The target is a Nif11-like leader peptide domain protein from Synechococcales.

Target sequence: MDPSSLPVSKRITLLVRALNGAEKTNQALATCADGDAMVDILLGASAKLGLRLTRRDLTETPPIRDWIWFKNNQPLITIGK

Starting antibody Fv, with each chain numbered sequentially: VH: QVQLVQSGAEVKKPGSSVKVSCKASGGSLRFYLVSWVRQAPGQGLEWMGWILPISGSTNYAQKFQGRVIITADESSNTAYMELNSLKSEDTAVYYCAKERDDDGDSPPFLGTIVLDIWGQGTMVTVSS VL: DIVLTQTPLSLPVSLGDQASISCRSSQSLLDSLEINQLHWYLQKPGQSPKLLIYKASNRASGVPDRFSGSGSGTDFTLKISRVEAEDLGVYFCSQGVSGFTVTFGAGTKLELK

This is the structural model for those sequences.
């Protein structure tokens, strides 16, 4: 069962849910200097899960696009707190 | 289409642990939150936590933090809930439930936790 | 934590009556796309809960159109236009708006007079 066959929006949801409790990754995201650094970390997590998300997927798909570029570098898992 | 079948009833003594299984057929759990919900006799529903099987990521209700362990085995398409340090007030029916499959219009990382498919329930009785 | 308060806790009816059940939330259940993340479940006697209504007003598959959900933000209503015997049981509202936790209302028992 290959997750890369799922819609991009579903694969992004899986990525975000997988980051819950991922303390080191979330700390790294919180300390990024810019959106490019955040995308690099997210692409690494995507690769680890086999999600095969692309840079374009992350930079052009709302609302994660808006989180990366406009909502500062807060961890995704803590946004709703 | 997806069906969840849980392990059989358990009778436990205070201070022991229980592990309940939830096996899926007709579809994979891999990409979906699986929640555990309990119901004490004559009482309402109480959410205990979820697991995302593809990653092993979990989230637990604060009341159960430290006592509950939710796991999944992708190869057997089975989720498990273990509750430790059992007390008489843990006597309840324990349900597993799979989140609703997306209709294709859900936005990314919005938490639409809708419990669509439920197991048949497992009675756990804690008595001395 | 988001608290869901259901009223009434018990609703005695005759078959054919209209029934109305309220669920009020301590916080808005609108998500970032302004979608109401309030859901309803029915638990018939001796059965597991089953999804009835999701996102305030959408009927789950196989749910008859005599069930309707409405409301927004903090105030939600489930209506049954003509109660049938198969509708008896306990109705729970639920929310998962954060995407990380779930809470339930205490339940409303729909029962014969």
């Amino acid at each position: 069962m290959d997750p890369s066959s799922l819609p991009v929006s579903k694969r992004i949801t899986l990525l975000v849910r997988a980051l819950n409790g991922a303390e080191k990754t979330n700390q790294a995201l919180a300390t990024c200097a810019d959106g490019d650094a955040m995308v690099d970390i997210l692409l690494g997590a995507s690769a680890k899960l086999g999600l095969r998300l692309t840079r374009r997927d992350l930079t052009e798909t709302p609302p994660i696009r808006d989180w990366i570029w406009f909502k500062n570098n807060q961890p995704l898992i803590t946004i709703g707190k | 289409q997806v069906q969840l079948v849980q392990s059989g009833a358990e009778v436990k003594k205070p201070g022991s642990s229980v592990k309940v299984s939830c096996k899926a057929s007709g579809g994979s759990l891999r990409f979906y939150l699986v929640s555990w919900v309990r119901q004490a006799p004559g009482q309402g529903l109480e959410w205990m936590g979820w697991i995302l099987p593809i990653s092993g990521s979990t989230n637990y209700a604060q009341k159960f933090q430290g006592r509950v362990i939710i796991t999944a085995d992708e190869s057997s398409n089975t989720a498990y809930m273990e509750l430790n340090s059992l007390k008489s007030e843990d006597t309840a029916v324990y349900y597993c439930a799979k989140e609703r499959d997306d209709d294709g219009d859900s936005p990314p990382f919005l938490g639409t936790i809708v419990l669509d498919i439920w197991g048949q329930g497992t009675m756990v009785t804690v008595s001395s | 934590d988001i608290v869901l308060t259901q009223t009434p806790l018990s609703l005695p009816v005759s078959l054919g009556d209209q029934a109305s059940i309220s669920c009020r939330s301590s916080q808005s259940l609108l998500d970032s796309l302004e979608i109401n993340q309030l859901h309803w479940y029915l638990q018939k006697p001796g059965q597991s809960p089953k999804l009835l209504i999701y996102k305030a007003s959408n009927r789950a598959s196989g749910v008859p159109d005599r069930f309707s959900g409405s409301g927004s933000g903090t105030d939600f209503t489930l209506k049954i236009s003509r109660v049938e015997a198969e509708d008896l049981g306990v109705y729970f509202c639920s929310q998962g708006v954060s995407g990380f936790t779930v809470t339930f209302g205490a339940g409303t028992k729909l029962e014969l007079k």

Every structure here is computed, and every statement about binding rests on a prediction of the interface, not a measurement.

What does the mutation S55A in heavy CDR-H2 do to the starting design? Predicted affinity rises, and this design becomes the parent sequence. Both serine and alanine rest against Ala18, in a target helix, so removing the hydroxyl plausibly gives that methyl group a better-matched, nonpolar neighbor. The gain comes even though heavy Ser57 loses a hydrogen bond to the backbone of target Asn20.

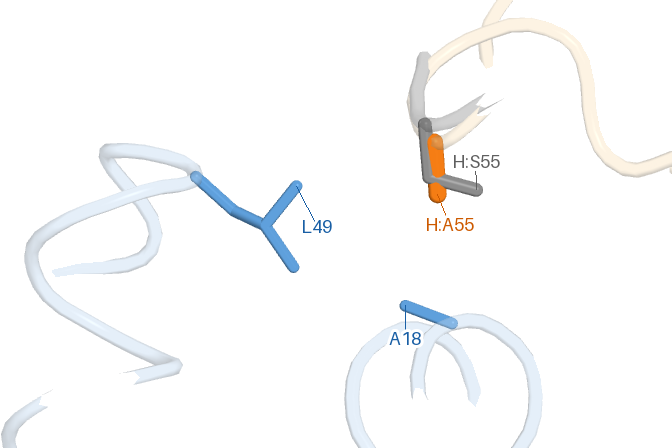
Heavy S55A near target Ala18 and Leu49, with the old side chain in gray, the new one in orange and target residues in blue. Throughout, dashed lines are the polar contacts of just the one model drawn; the text goes by what most predictions agree on, which may be fewer bonds.

How does L33Y in heavy CDR-H1 fare? It scores far below the parent sequence. Tyrosine lies against target Arg17 as leucine does, but the pose shifts. Heavy Ser57 loses its hydrogen bond to the Arg17 backbone and its contact with Ala18, while target Leu14 exchanges heavy Leu52 for Ile54. The ring probably fits this spot less well than leucine and displaces CDR-H2. Leu33 stays.

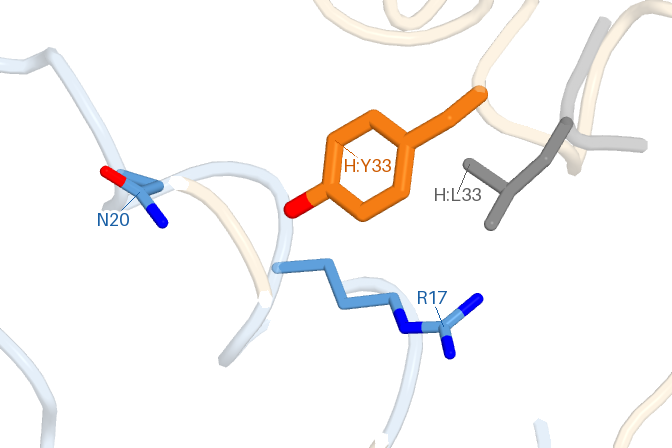
Heavy L33Y with target Arg17 and Asn20.

What happens when heavy CDR-H3 takes E99Y and P107S together? Predicted affinity falls steeply, and neither mutation is kept. Glu99 forms a salt bridge with target Arg17, whereas the uncharged tyrosine finds no lasting partner. Position 107 has no stable target contact before or after. The backbone of light Gly99 picks up a hydrogen bond to Arg17, but heavy Trp50 leaves target Asn20. The lost charge pair is the likeliest cause, though replacing proline could also loosen the loop.

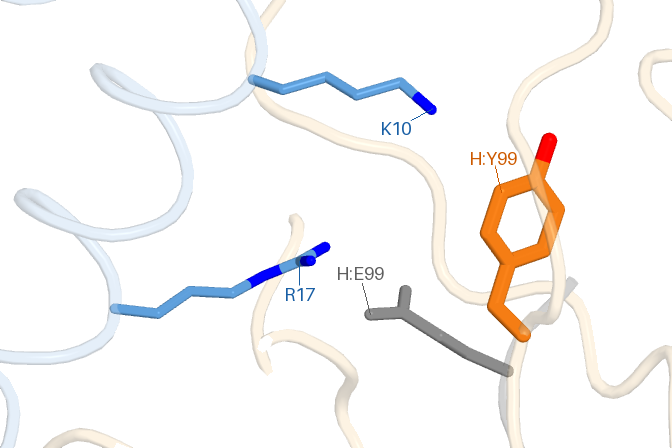
Heavy E99Y with target Lys10 and Arg17.

Further along heavy CDR-H3, what is the effect of F109L with L110P? The pair is predicted to be advantageous, and both join the parent sequence. Phe109 touches target Val16, Pro63, Ile64 and Trp67, and the smaller leucine keeps all but Val16. At 110, a glancing contact with Arg17 gives way to equally faint ones with Thr13 and Val16. These contacts do not explain the gain. Proline may steady the loop, but neither mutation can be credited alone.

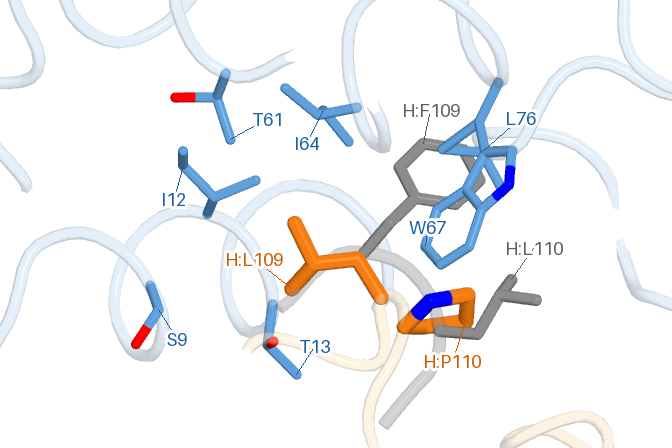
Heavy F109L and L110P with target residues including Thr13, Ile64 and Trp67.

What follows from pairing F31I in heavy CDR-H1 with I54L in CDR-H2? This design scores above the parent sequence and replaces it. Phe31 spreads across target Met1, Pro3, Leu6 and Leu14, and its backbone hydrogen-bonds to Lys10; isoleucine retains only Leu6 and Leu14. Position 54 moves from Pro3 to Leu14, and heavy Glu99 loses a salt bridge it has in the parent with Lys10. Gathering aliphatic side chains around helical Leu14 may be worth more than reaching the target's N-terminus, although the two mutations are not separated.

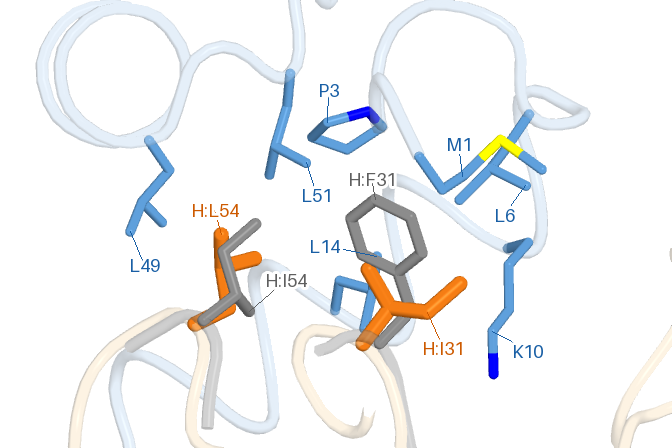
Heavy F31I and I54L with target residues including Pro3, Leu6 and Leu14.

How does heavy CDR-H3 respond to D105E and L109D? The combination is predicted to be tolerated, with no real change, so the parent sequence stands. Neither acid at 105 holds a contact with the target. Leu109, which in the current parent touches just target Pro63, loses that contact as aspartate. Meanwhile heavy Pro108 and Pro110 settle against Thr13, and Pro110 also meets Pro63. These neighbors may compensate, suggesting that a hydrophobic side chain at 109 is dispensable here.

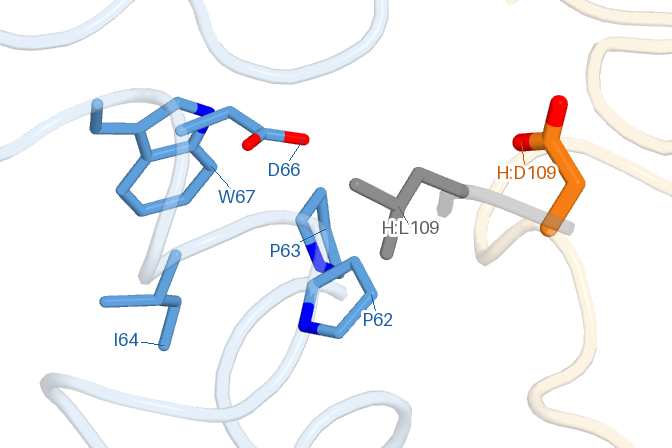
Heavy L109D with target residues including Pro63, Ile64 and Trp67.

What about the conservative heavy mutations I31V and L109I? Predicted affinity holds level, and they are not carried forward. Valine keeps target Leu6 and Leu14 and adds Pro3, while isoleucine at 109 adds Ile12 and Ile79 to Pro63. Heavy Glu99 regains its salt bridge with Lys10, and light Phe100 reaches target Ile77. Both positions seem to accept a similar aliphatic residue, and a more extensive set of contacts need not mean a better design.

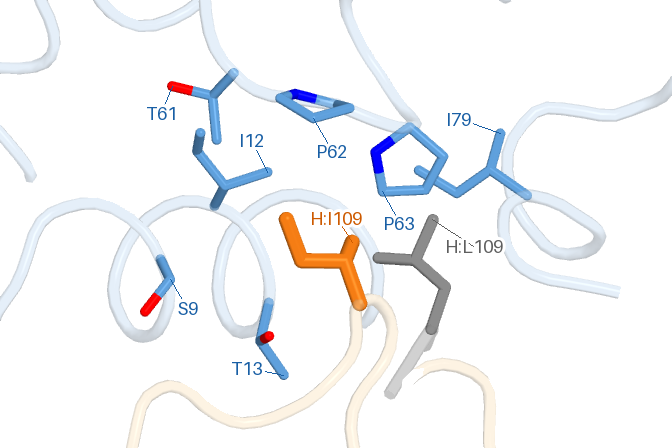
Heavy L109I with target residues including Ile12, Pro63 and Ile79.

What does removing a side chain with heavy D105G do? The design scores about level with the parent sequence, which is retained. Neither aspartate nor glycine at this CDR-H3 position engages the target consistently. Heavy Pro107 now meets target Pro63 and light Phe100 meets Gly80, without evident benefit. Together with the earlier glutamate, this suggests that position 105 contributes little to recognition.

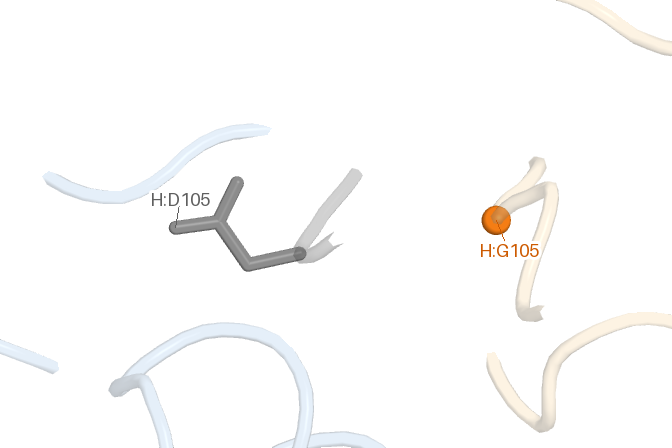
Heavy D105G, with the old binder laid onto the new pose and no target residue close enough to be drawn.

What comes of placing two aromatics, L54Y and S57W, in heavy CDR-H2? They are predicted to be severely damaging and are dropped. In the parent sequence, Leu54 touches target Leu14, while Ser57 sits against Ala18 and hydrogen-bonds to the Arg17 backbone. The variant cannot be placed reliably on the target, so its contacts are unknown. Large rings may crowd a loop lying so close to the helix, but either mutation could be responsible.

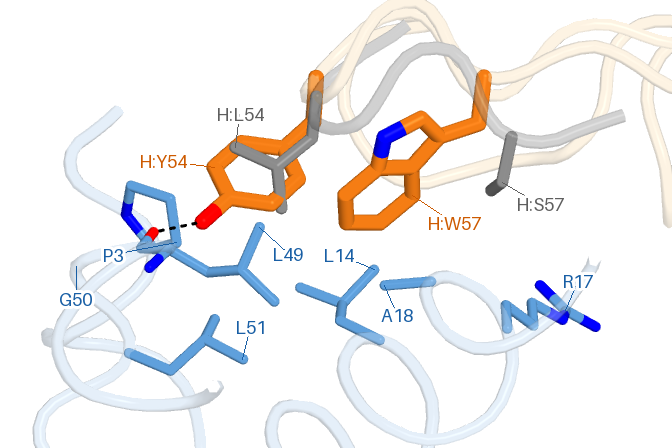
Heavy L54Y and S57W with target residues including Leu14, Arg17 and Ala18.

How does heavy S57P perform on its own? Predicted affinity falls sharply, and serine stays. Proline touches target Ala18 and Asn20, but it has neither a hydroxyl nor a backbone NH to donate, and the hydrogen bond to the Arg17 backbone disappears. Heavy Ala55 also loses Ala18. Serine thus seems to supply a polar anchor, and perhaps a loop shape, that proline cannot reproduce.

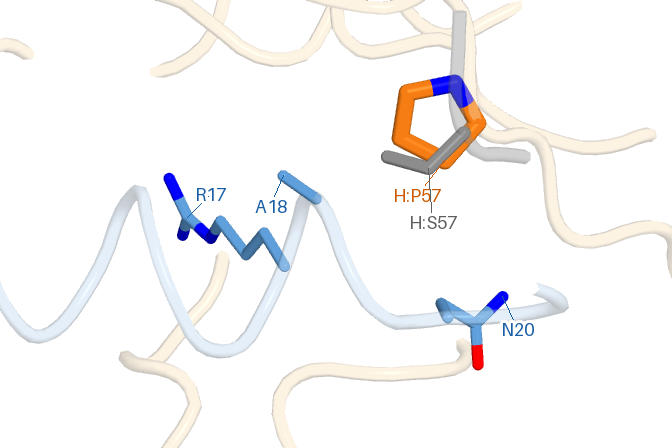
Heavy S57P with target Arg17, Ala18 and Asn20.

What is the result of heavy I31P combined with L54G? The design scores far below the parent sequence and is set aside. Ile31 normally covers target Leu6 and Leu14, with Leu54 joining it on Leu14. No trustworthy arrangement emerges for the new complex. Glycine removes a hydrophobic side chain, and both substitutions alter backbone flexibility, so the cluster around Leu14 plausibly comes apart. The share due to each is unknown.

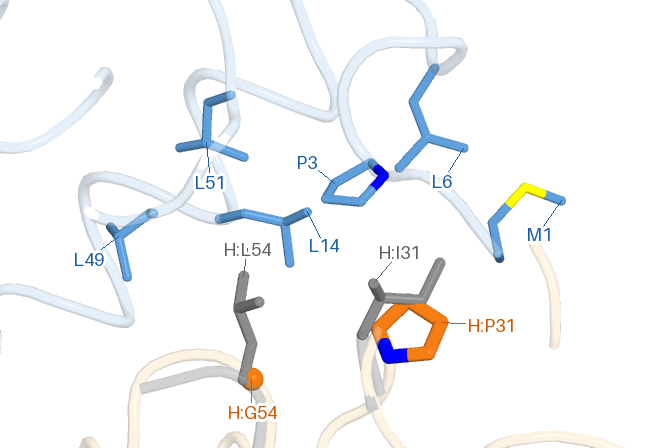
Heavy I31P and L54G, laid onto the earlier design's pose, with target residues including Leu6 and Leu14.

Where do heavy L33P and S57R take the design? Predicted affinity falls a long way, leaving the parent sequence in place. Pro33 still touches target Arg17. Arg57 trades serine's bond to the Arg17 backbone for bonds to the backbones of Ala18 and Asn20, and extends to Gly21 and Ala22. Heavy Trp50 gains Arg17 and heavy Asp101 forms a salt bridge with Lys10, but heavy Thr58 loses its backbone hydrogen bond to Asn20. The new bonds apparently cannot replace the original fit, though proline at 33 may be equally to blame.

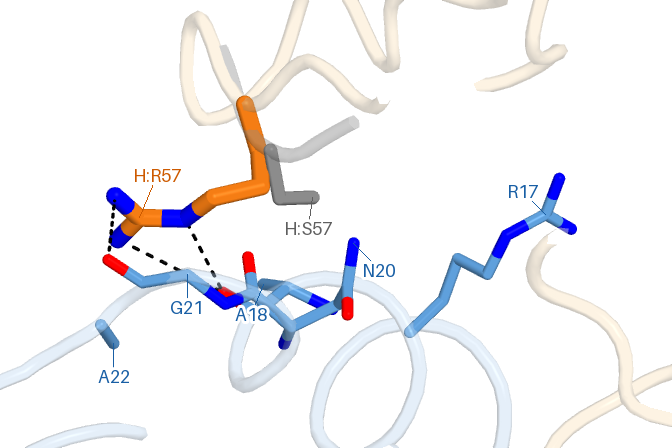
Heavy S57R with target Arg17, Ala18, Asn20, Gly21 and Ala22.

What happens with heavy L33W alongside F100M in light CDR-L3? This pairing is predicted to be highly damaging and is not adopted. Tryptophan keeps the contact with target Arg17, methionine meets Asn20 more fully than phenylalanine does, and heavy Pro108 gains Thr13. However, heavy Ile31 loses Leu6, Leu52 loses Leu14, and Ser57 loses its bond to the Arg17 backbone. The latter two losses also occur with tyrosine at 33, which points toward the bulky ring without clearing the light mutation.

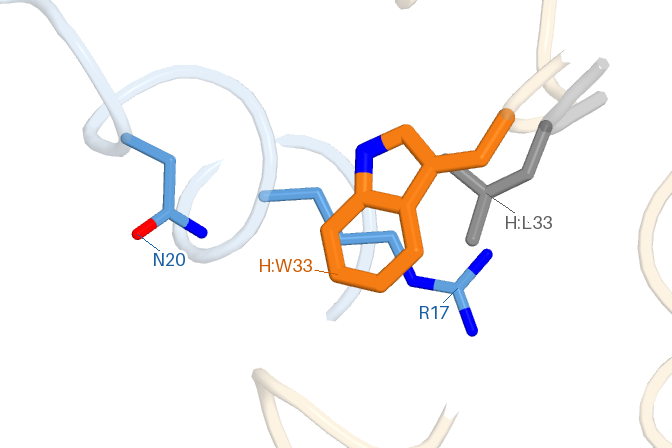
Heavy L33W with target Arg17 and Asn20.

What does heavy A55S do in company with E34G in light CDR-L1? The design scores below the parent sequence, so both mutations are discarded. Light position 34 has no persistent target contact in either form. Serine at heavy 55 still touches target Ala18, and heavy Ser57 recovers its hydrogen bond to the Asn20 backbone. This mirrors S55A and supports a preference for alanine beside Ala18, although the light mutation may contribute.

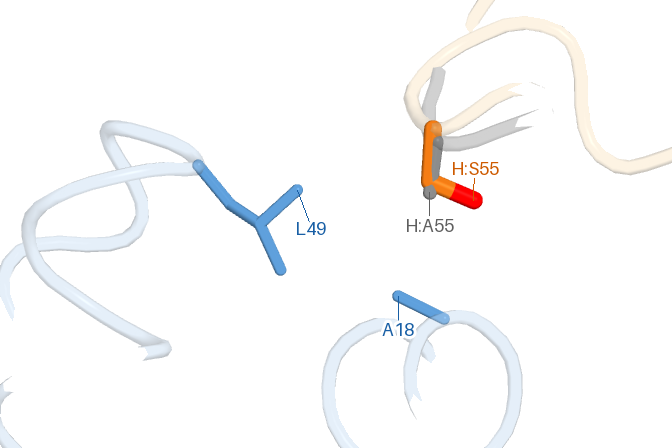
Heavy A55S with target Ala18 and Leu49.

How does the single mutation heavy S57L compare? Predicted affinity falls markedly, and Ser57 is kept. The complex is too uncertain to read new contacts from. Leucine is bulkier than serine, which fits against target Ala18, and has no hydroxyl to offer the Arg17 backbone. With tryptophan, proline and arginine also appearing in much poorer designs, the position seems to need both small size and a hydrogen-bond donor.

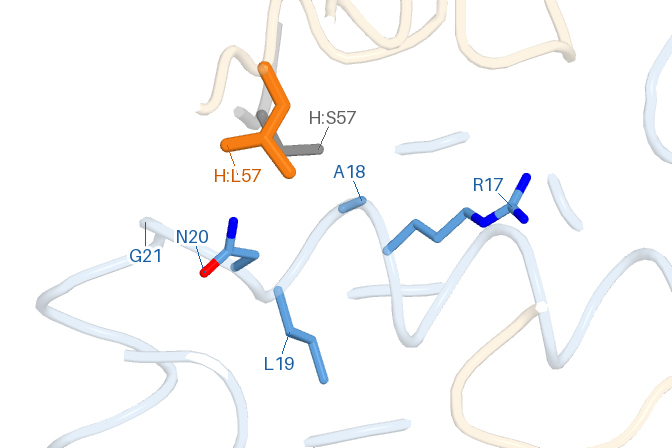
Heavy S57L with target residues including Arg17, Ala18 and Asn20.

The best design overall carries the heavy mutations F31I, I54L, S55A, F109L and L110P, with the light chain unchanged. It has a confidently modeled interface and scores far above the starting design.

Its sequence is: VH: QVQLVQSGAEVKKPGSSVKVSCKASGGSLRIYLVSWVRQAPGQGLEWMGWILPLAGSTNYAQKFQGRVIITADESSNTAYMELNSLKSEDTAVYYCAKERDDDGDSPPLPGTIVLDIWGQGTMVTVSS VL: DIVLTQTPLSLPVSLGDQASISCRSSQSLLDSLEINQLHWYLQKPGQSPKLLIYKASNRASGVPDRFSGSGSGTDFTLKISRVEAEDLGVYFCSQGVSGFTVTFGAGTKLELK

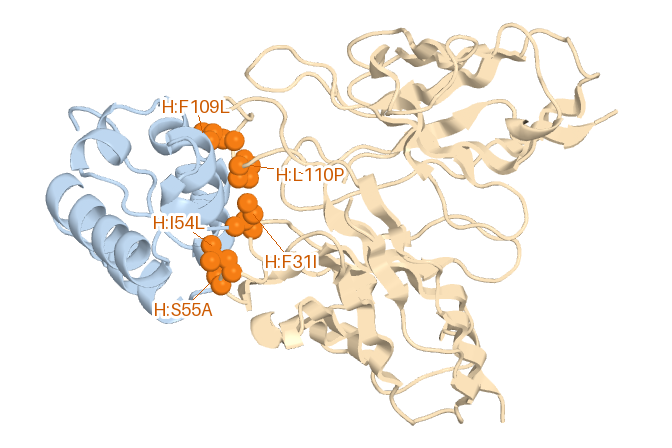
The final complex, with the target in pale blue, the binder in pale orange and side chains that differ from the start as orange spheres.

The predictions favor a binder fitted closely to the target's helical Leu14, Arg17 and Ala18 and the adjoining loop residue Asn20. Around Leu14 and nearby Leu6, they favor medium aliphatic side chains: isoleucine or valine at heavy 31 and leucine at heavy 52 and 54. Arg17 appears best served by leucine at heavy 33, a salt bridge from heavy Glu99 and a hydrogen bond from heavy Ser57 to its backbone. Ala18 suits alanine at heavy 55, while heavy Trp50 and the Thr58 backbone hold Asn20. Heavy Leu109 reaches target Pro63, but that position, like heavy 105, is forgiving.

They disfavor aromatics at heavy 33 and bulk or proline at heavy 57. On the less certain evidence of paired mutations, they also argue against losing the charge at heavy 99, proline at heavy 31 or 33, and glycine or tyrosine at heavy 54.